# Editing a minibinder against a transposase IS200-like protein

The target is a transposase IS200-like domain-containing protein from the Bacteroidota/Chlorobiota group.

Target sequence: MPHSYNKIWIHAIWATKARIPLVHQNIEQNVYQFISNQLREQGCPVRIINGMPDHIHCLFLLNPQKSIAEVIKQIKGSSSHFINQNNLIPEKFAWQTGYAAYSVSESGIEKVFQYIKCQKMHHRKKSFQEEYDAFIKLYGLNEH

Starting binder sequence: MKLVLGPFGEGMRKLLKEEAEYMALFEISQIRKEVKKKGLKDPKIKKKILKDLKEAKKEYEEKMKAIDQ

This is the structural model for those sequences.
Amino acid sequence: MPHSYNKIWIHAIWATKARIPLVHQNIEQNVYQFISNQLREQGCPVRIINGMPDHIHCLFLLNPQKSIAEVIKQIKGSSSHFINQNNLIPEKFAWQTGYAAYSVSESGIEKVFQYIKCQKMHHRKKSFQEEYDAFIKLYGLNEH
Amino acid sequence: MKLVLGPFGEGMRKLLKEEAEYMALFEISQIRKEVKKKGLKDPKIKKKILKDLKEAKKEYEEKMKAIDQ
Repeated sequence: MPHSYNKIWIHAIWATKARIPLVHQNIEQNVYQFISNQLREQGCPVRIINGMPDHIHCLFLLNPQKSIAEVIKQIKGSSSHFINQNNLIPEKFAWQTGYAAYSVSESGIEKVFQYIKCQKMHHRKKSFQEEYDAFIKLYGLNEH
Repeated sequence: MKLVLGPFGEGMRKLLKEEAEYMALFEISQIRKEVKKKGLKDPKIKKKILKDLKEAKKEYEEKMKAIDQ
């Protein structure tokens, strides 16, 4: 049973160096596929990889015999090498140092998956606080 | 549920704040879809929607605090 296993789902985020938008749409699938393969080779099943030209989102199941730091270091190192060796872009490619990782509960996986899947569609004009306040106000207005 | 941050500089901090904002906005949009689908006449649904909104706000605030350290 999934919840009886000691499973740790990770939502990881990292950026290109200085957030330069280098992972363009014409190469992103090659980059995502390479990262997916590297994650799987480390025993980390992949749920989804997506992103923008300046950053990556990965949702994967952490290999219980590896640390998050080991996994992300290997992925960042191997994928930057792959991008440069195959001349996927004319510039020299590098990732920004650092990353974030969030553990994701079993009940939260689908929400995070949908968020990552829709990454390129996230365009907004309002802050969270504005939307929250508007929703609370509207909540009292939507009675029927 | 739990934020685990690696080492990062100022550029990553801004990105992480942007993503926390986007994730929270995404959660509100999902809650709005649920309201459109189920309506708000059932008190149990109304109570759940309020709970989900408060949880989204709490998670957002916790992420922002952790990102700022």

Nothing here was measured in a lab: every structure is modelled, and every effect is judged from the predicted interface.

## The binder's strand and helices

What does L5D/L15Y/K54D/K57H do to the starting binder? Its L5 rests on target A100, L15 on target R19 and H55, and K57 on target F128 and Y132, while K54 grazes target Y132.

The mutant is predicted to weaken binding greatly, so the start remains the working design. The model cannot place it reliably, leaving no contacts to interpret, though an aspartate replacing a packed leucine is one plausible cost.

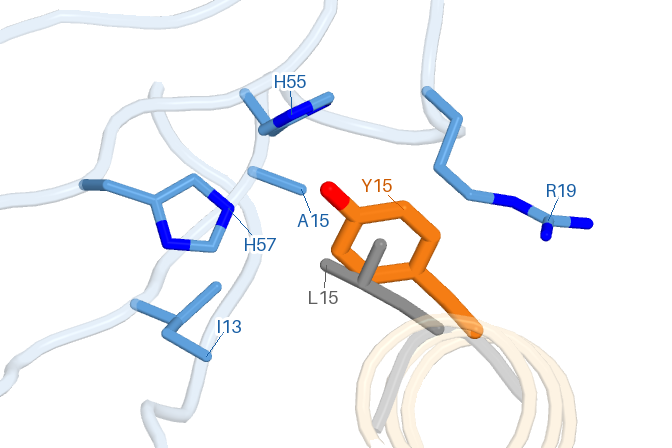
L15Y near target R19 and H55, with the old side chain gray, the new one orange and target residues blue. In every panel, a dashed line is a polar contact in that particular model; only those that persist from model to model count as bonds in the text.

How does V4I/G11V/K36E/L50K fare? The binder's strand residue V4 pairs its backbone with target A101. G11 and L50 only brush target R19 and I136, respectively, and K36 has no steady partner.

Binding is predicted to strengthen, and all four edits enter the working design. I4 keeps the pairing and reaches target I68, V11 packs against target A18, R19 and Q96, and E36 grazes target Y139. K50 lies on target L141 and forms a salt bridge with target E143. Filling unused space probably helps, but no edit is isolated.

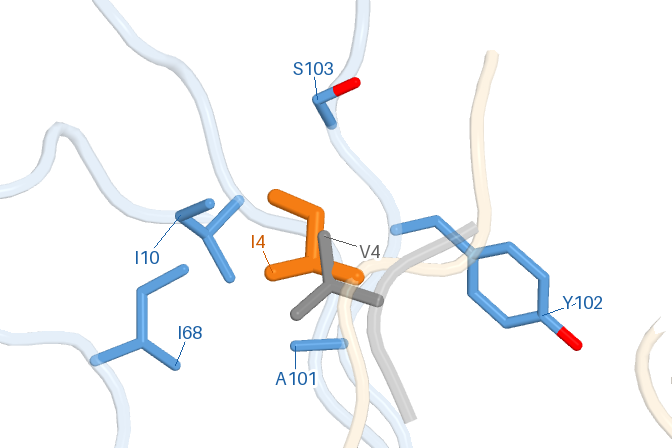
V4I beside target I68 and A101.

What about L16M/K46R/A56L? In the binder, L16 sits on target I13 and A100, K46 lies against target L141, and A56 skims target F128.

Predicted binding is about unchanged, and the edits are dropped. M16 additionally reaches target Y102, R46 hydrogen-bonds to the backbone of target G140, and L56 meets target F128. Binder M12 and E19 lose some packing, which may offset these gains.

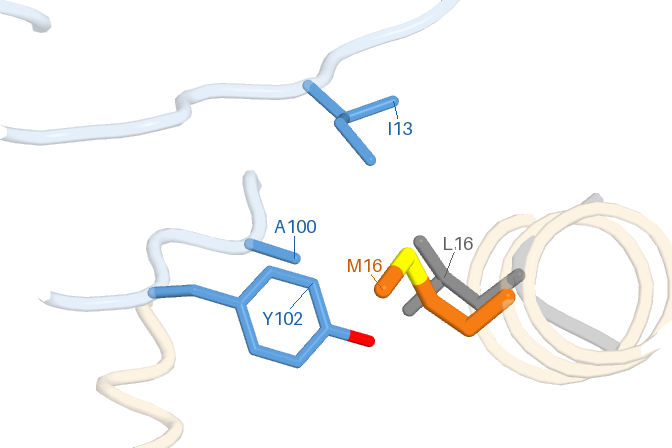
L16M among target I13, A100 and Y102.

## The helices and the target's aromatic surfaces

What follows from K14R/I28R/L53A? Binder K14 hardly reaches target R19. I28 and L53, from opposite binder helices, both cover target Y132 and F135, and I28 also touches target F128.

This is predicted to weaken binding sharply and is discarded. R14 stays marginal, R28 keeps only target Y132, and A53 loses steady contact. The binder's strand also loosens. A charge and a shortened side chain probably cover this hydrophobic patch poorly.

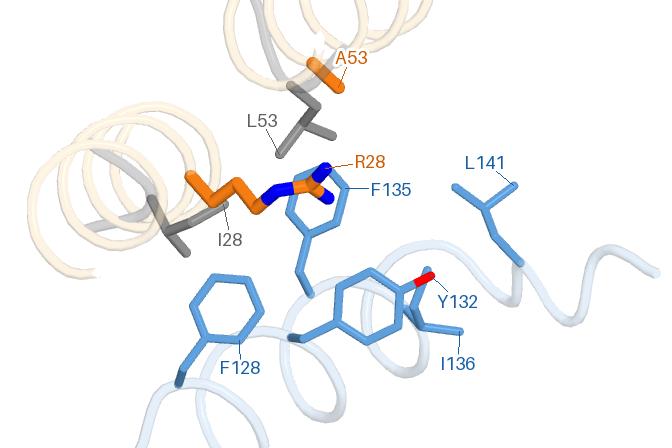
I28R and L53A facing target F128, Y132 and F135.

How does V11G/M23Q/A24G compare? Binder V11 contacts target A18, R19 and Q96, M23 contacts target K111, V112 and Y115, and A24 contacts target F128.

The edits are predicted to weaken binding and are not kept. Q23 retains only target Y115, and both glycines nearly lose touch. Reduced nonpolar packing is a likely cause, and glycine at 24 may also destabilize the helix.

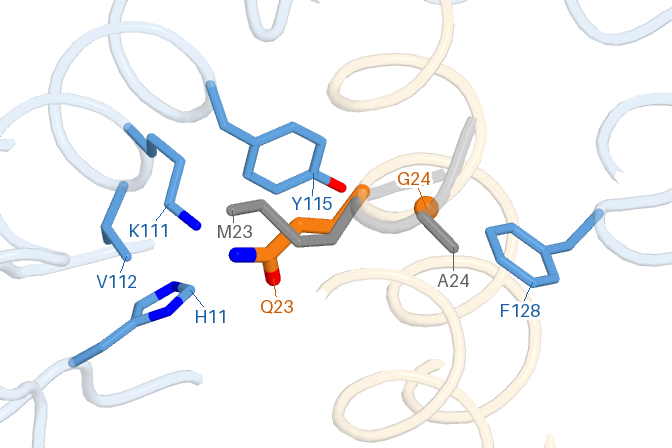
M23Q and A24G near target K111, V112, Y115 and F128.

What happens with M12H/Y22W/E36F? Binder M12 nestles against target W14, Q96, G98 and Y99, Y22 leans on target Y115, and E36 grazes target Y139.

Weaker binding is predicted, so the working design stands. H12 hydrogen-bonds to the backbone of target G98 but leaves target W14 and Q96. W22 adds target Q114 and H122, while F36 finds no partner. Flexible methionine may fit this recess better than a polar ring, and the binder's strand loses contacts too.

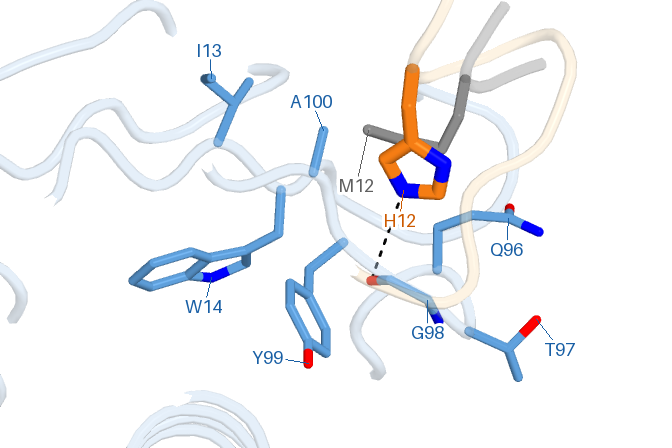
M12H beside target W14, Q96, G98 and Y99.

## The binder's first loop and its neighbors

What is the effect of G6A/F8L/K46R? Binder G6 and F8 lightly touch target Y99, and K46 rests on target L141.

The prediction shows no real change in binding, and nothing is carried forward. A6 packs on target G98 and Y99 and pairs with the latter's backbone, L8 stays peripheral, and R46 again bonds to target G140. A methyl group seems tolerable at position 6.

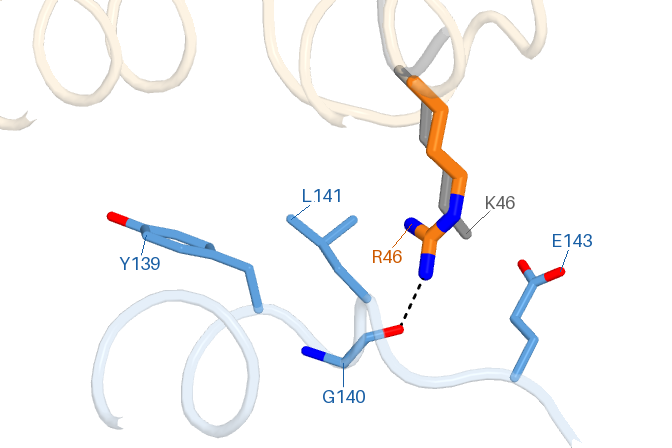
K46R near target G140 and L141.

What do the edits L16Y/R32W/V35I bring? Binder L16 touches target I13 and A100, and V35 touches target Y139. R32 lies on target F135 and forms a salt bridge with target E131.

They are predicted to weaken binding substantially and are set aside. Y16 leaves target I13 and hydrogen-bonds to the backbone of target Y99 and A100, while binder M12 loses target G98 and Y99. W32 gives up the salt bridge but adds target L138 and Y139, and I35 adds target F135. Since methionine was tolerated at 16, the rigid tyrosine may be crowding its neighbor.

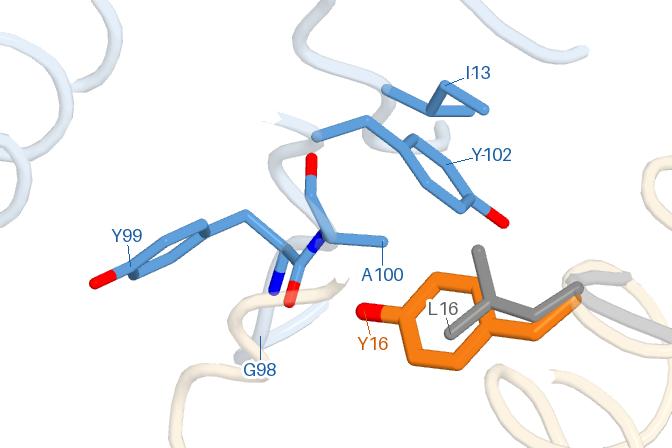
L16Y among target I13, Y99 and A100.

Where does E21S/F26I/K63F lead? Binder E21 lies against target S127 and F128 and hydrogen-bonds to the latter's backbone. F26 covers target Q114 and Y115, and K63 touches target Y102.

The mutant is predicted to weaken binding and is dropped. S21 loses the hydrogen bond, I26 keeps only target Y115, and F63 stays on target Y102. The shorter side chains at 21 and 26 probably lack the necessary reach.

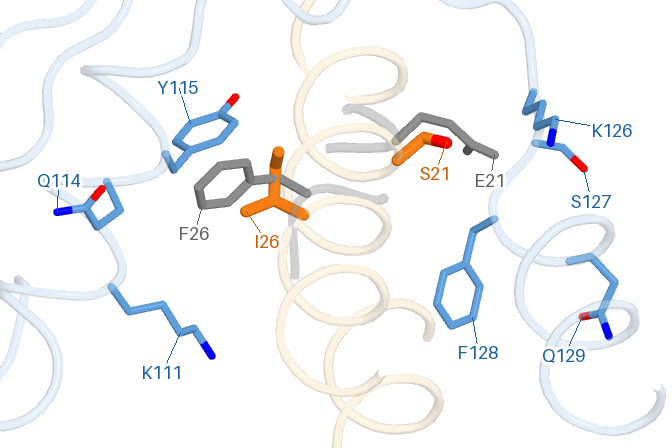
E21S and F26I near target Q114, Y115, S127 and F128.

## The edges of the interface

How about G9T/K46R/K63H/A66L? Binder G9 and A66 have no steady partners, K46 touches target L141, and K63 touches target Y102.

Together these are predicted to strengthen binding, and all four join the working design. T9 meets target T97, R46 bonds to the backbone of target G140, and H63 adds a hydrogen bond to target Y102. L66 remains out of contact. K46R has already appeared in two neutral mutants, so the other edits may matter more.

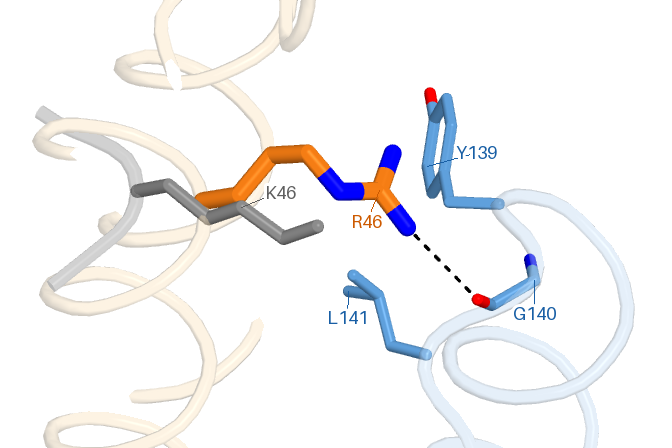
K46R beside target Y139, G140 and L141.

What does M1Q/P7D/I28L/H63F do? Binder M1 and H63 both contact target Y102, and I28 contacts target F128 and F135. P7 packs on target G98 and Y99, pairing with the Y99 backbone.

A large loss of binding is predicted, and the working design is unchanged. Q1 and D7 lose their contacts, F63 packs without a hydrogen bond, and L28 settles on target F128, E131 and Y132. The losses around target Y99 and Y102 may be responsible.

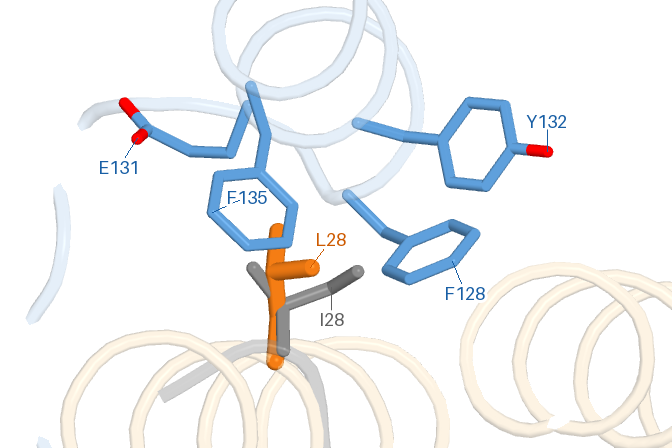
I28L among target F128, E131, Y132 and F135.

## The target's sheet and the binder's first helix

What comes of L3V/V11A/E19H/A24F? Binder L3 touches target Y102, V11 touches target R19 and Q96, and A24 touches target F128. E19 hydrogen-bonds to target H55, H57, Y115 and Q119.

Binding is predicted to weaken greatly, and the mutant is discarded. V3 keeps its partner, while A11 nearly loses contact. H19 packs among nearby rings but hydrogen-bonds only to target Y115, so it probably cannot replace the carboxylate. F24 spreads onto target Y132 and may crowd the area, as binder E21 and I28 lose their hold on target F128.

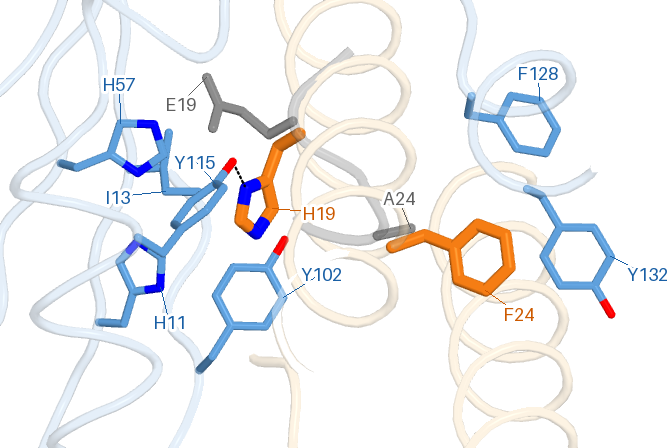
E19H and A24F near target H57, Y115, F128 and Y132.

And G6F/L15E/R46K? Binder G6 pairs with the backbone of target Y99, L15 packs against target R19 and H55, and R46 bonds to target G140.

This combination is predicted to weaken binding severely and is not adopted. F6 touches target Y99 without the backbone pairing, and K46 returns to target L141. E15 forms a salt bridge with target R19, but binder E18 loses its own, and binder E19 loses its bond to target H55. The added acid may compete with its neighbors, while phenylalanine may be too large at 6.

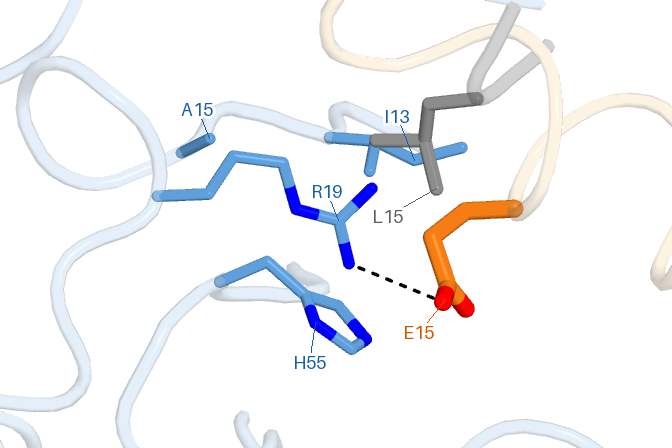
L15E beside target R19 and H55.

How does P7E/L16E/A24S/Y60Q turn out? Binder P7 contacts target G98 and Y99, L16 contacts target A100, and both A24 and Y60 contact target F128.

Much weaker binding is predicted, so these edits are left behind. E7 keeps the backbone pairing, S24 and Q60 still touch target F128, and E16 gains a hydrogen bond to target Y102. Contacts largely survive, but burying a charge at 16 and putting polar groups against a phenyl ring are probably costly.

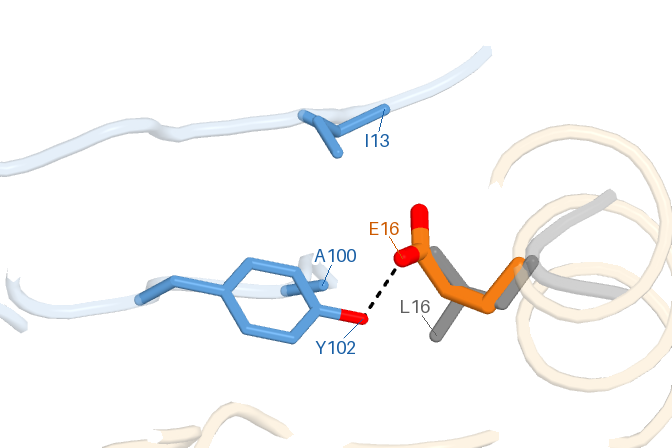
L16E near target I13, A100 and Y102.

## Loop contacts and helix packing

What happens under T9G/V11G/K50A? Binder T9 touches target T97, V11 touches target R19 and Q96, and K50 touches target L141.

Predicted binding stays about level, and the working design keeps its residues. All three contacts fade or vanish, so they appear dispensable here, although each arrived in an improved mutant. This also suggests that the earlier loss with V11G/M23Q/A24G came mainly from positions 23 and 24.

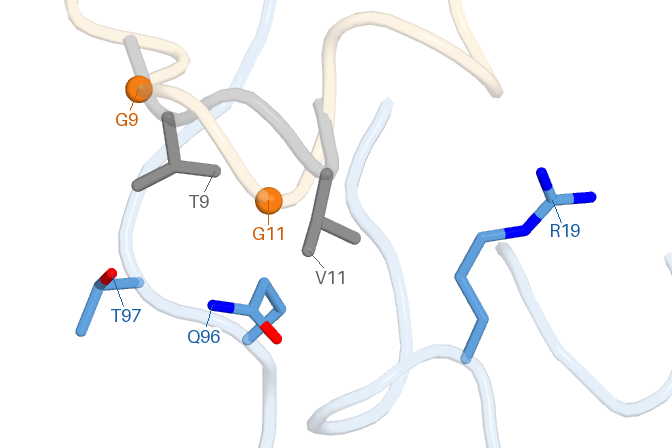
V11G and T9G near target R19, Q96 and T97.

What does G6D/L15P/L25F/K57R yield? Binder G6 pairs with target Y99, and L15 contacts target R19 and H55. L25 and K57 both touch target F128, along with target E131 and Y132, respectively.

It is predicted to weaken binding drastically and is dropped. No reliable complex emerges, so contacts cannot explain the result. Proline within a helix is a natural suspect because it interrupts backbone hydrogen bonding.

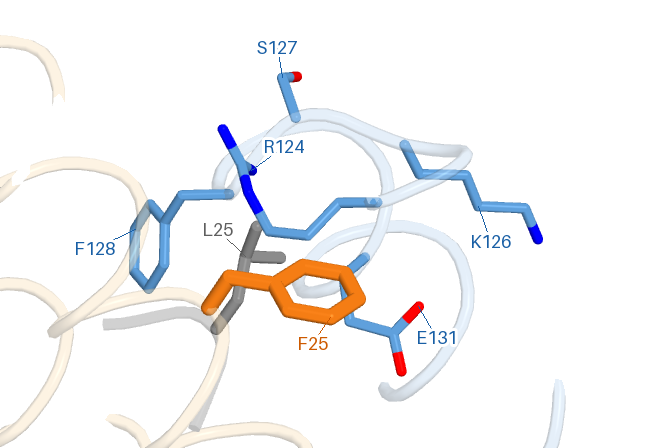
L25F near target F128 and E131.

How does P7N/F8M/I28L compare? Binder P7 packs on target G98 and Y99 with a backbone bond, F8 skims target Y99, and I28 contacts target F128 and F135.

These edits are predicted to strengthen binding and are carried forward. N7 only brushes target T97 and G98, M8 has no steady partner, and binder L5 regains target A100. L28 packs on target F128, E131 and Y132, just as it did in the much poorer M1Q/P7D/I28L/H63F. Leucine may suit the helix better, but the contacts do not settle the cause.

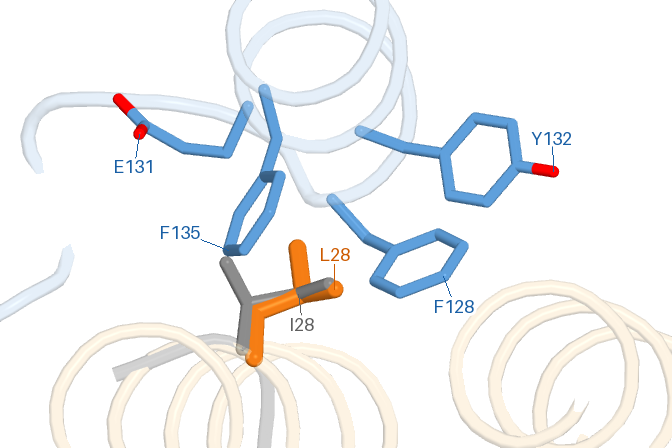
I28L facing target F128, E131, Y132 and F135.

## What the target asks of a binder

The best design overall carries V4I/P7N/F8M/G9T/G11V/I28L/K36E/K46R/L50K/K63H/A66L. Its modelled interface is confident, and it is predicted to bind far more strongly than the start.

Final binder sequence: MKLILGNMTEVMRKLLKEEAEYMALFELSQIRKEVEKKGLKDPKIRKKIKKDLKEAKKEYEEHMKLIDQ

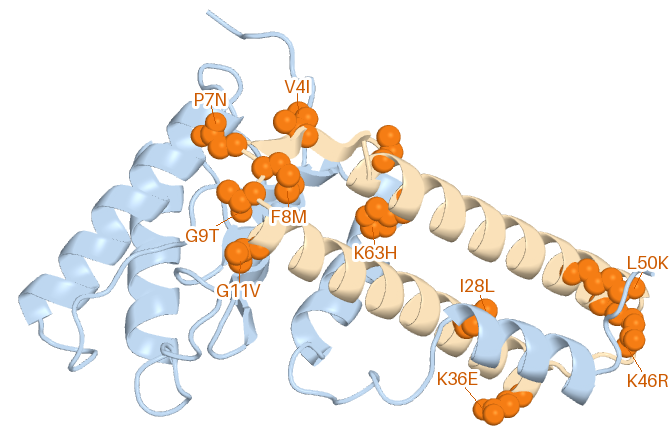
The final complex, with the target pale blue, the binder pale orange and side chains that differ from the start as orange spheres.

Because edits came in groups, preferences at single positions are inferences. The predictions favor a binder strand whose positions 2, 4 and 6 pair with target S103, A101 and Y99, with a small residue at 6. Beside it, they favor aliphatic side chains: methionine at binder 12, leucine at 15, and leucine or methionine at 16.

The favored polar anchors are binder E19 among target H55, H57 and Y115, and binder E21 at the backbone of target F128. Binder H63 suits target Y102, and binder M23 and F26 cover target Y115. The aromatic patch of target F128, Y132 and F135 favors hydrophobic cover from binder L28, L53 and Y60, with a compact alanine at 24. Binder positions 9, 11 and 50 appear forgiving.

The predictions argue against charges at binder 5, 15, 16 and 28, bulky rings at 6, 16 and 24, and proline inside the first helix. They also disfavor trading established packing for a new hydrogen bond or salt bridge.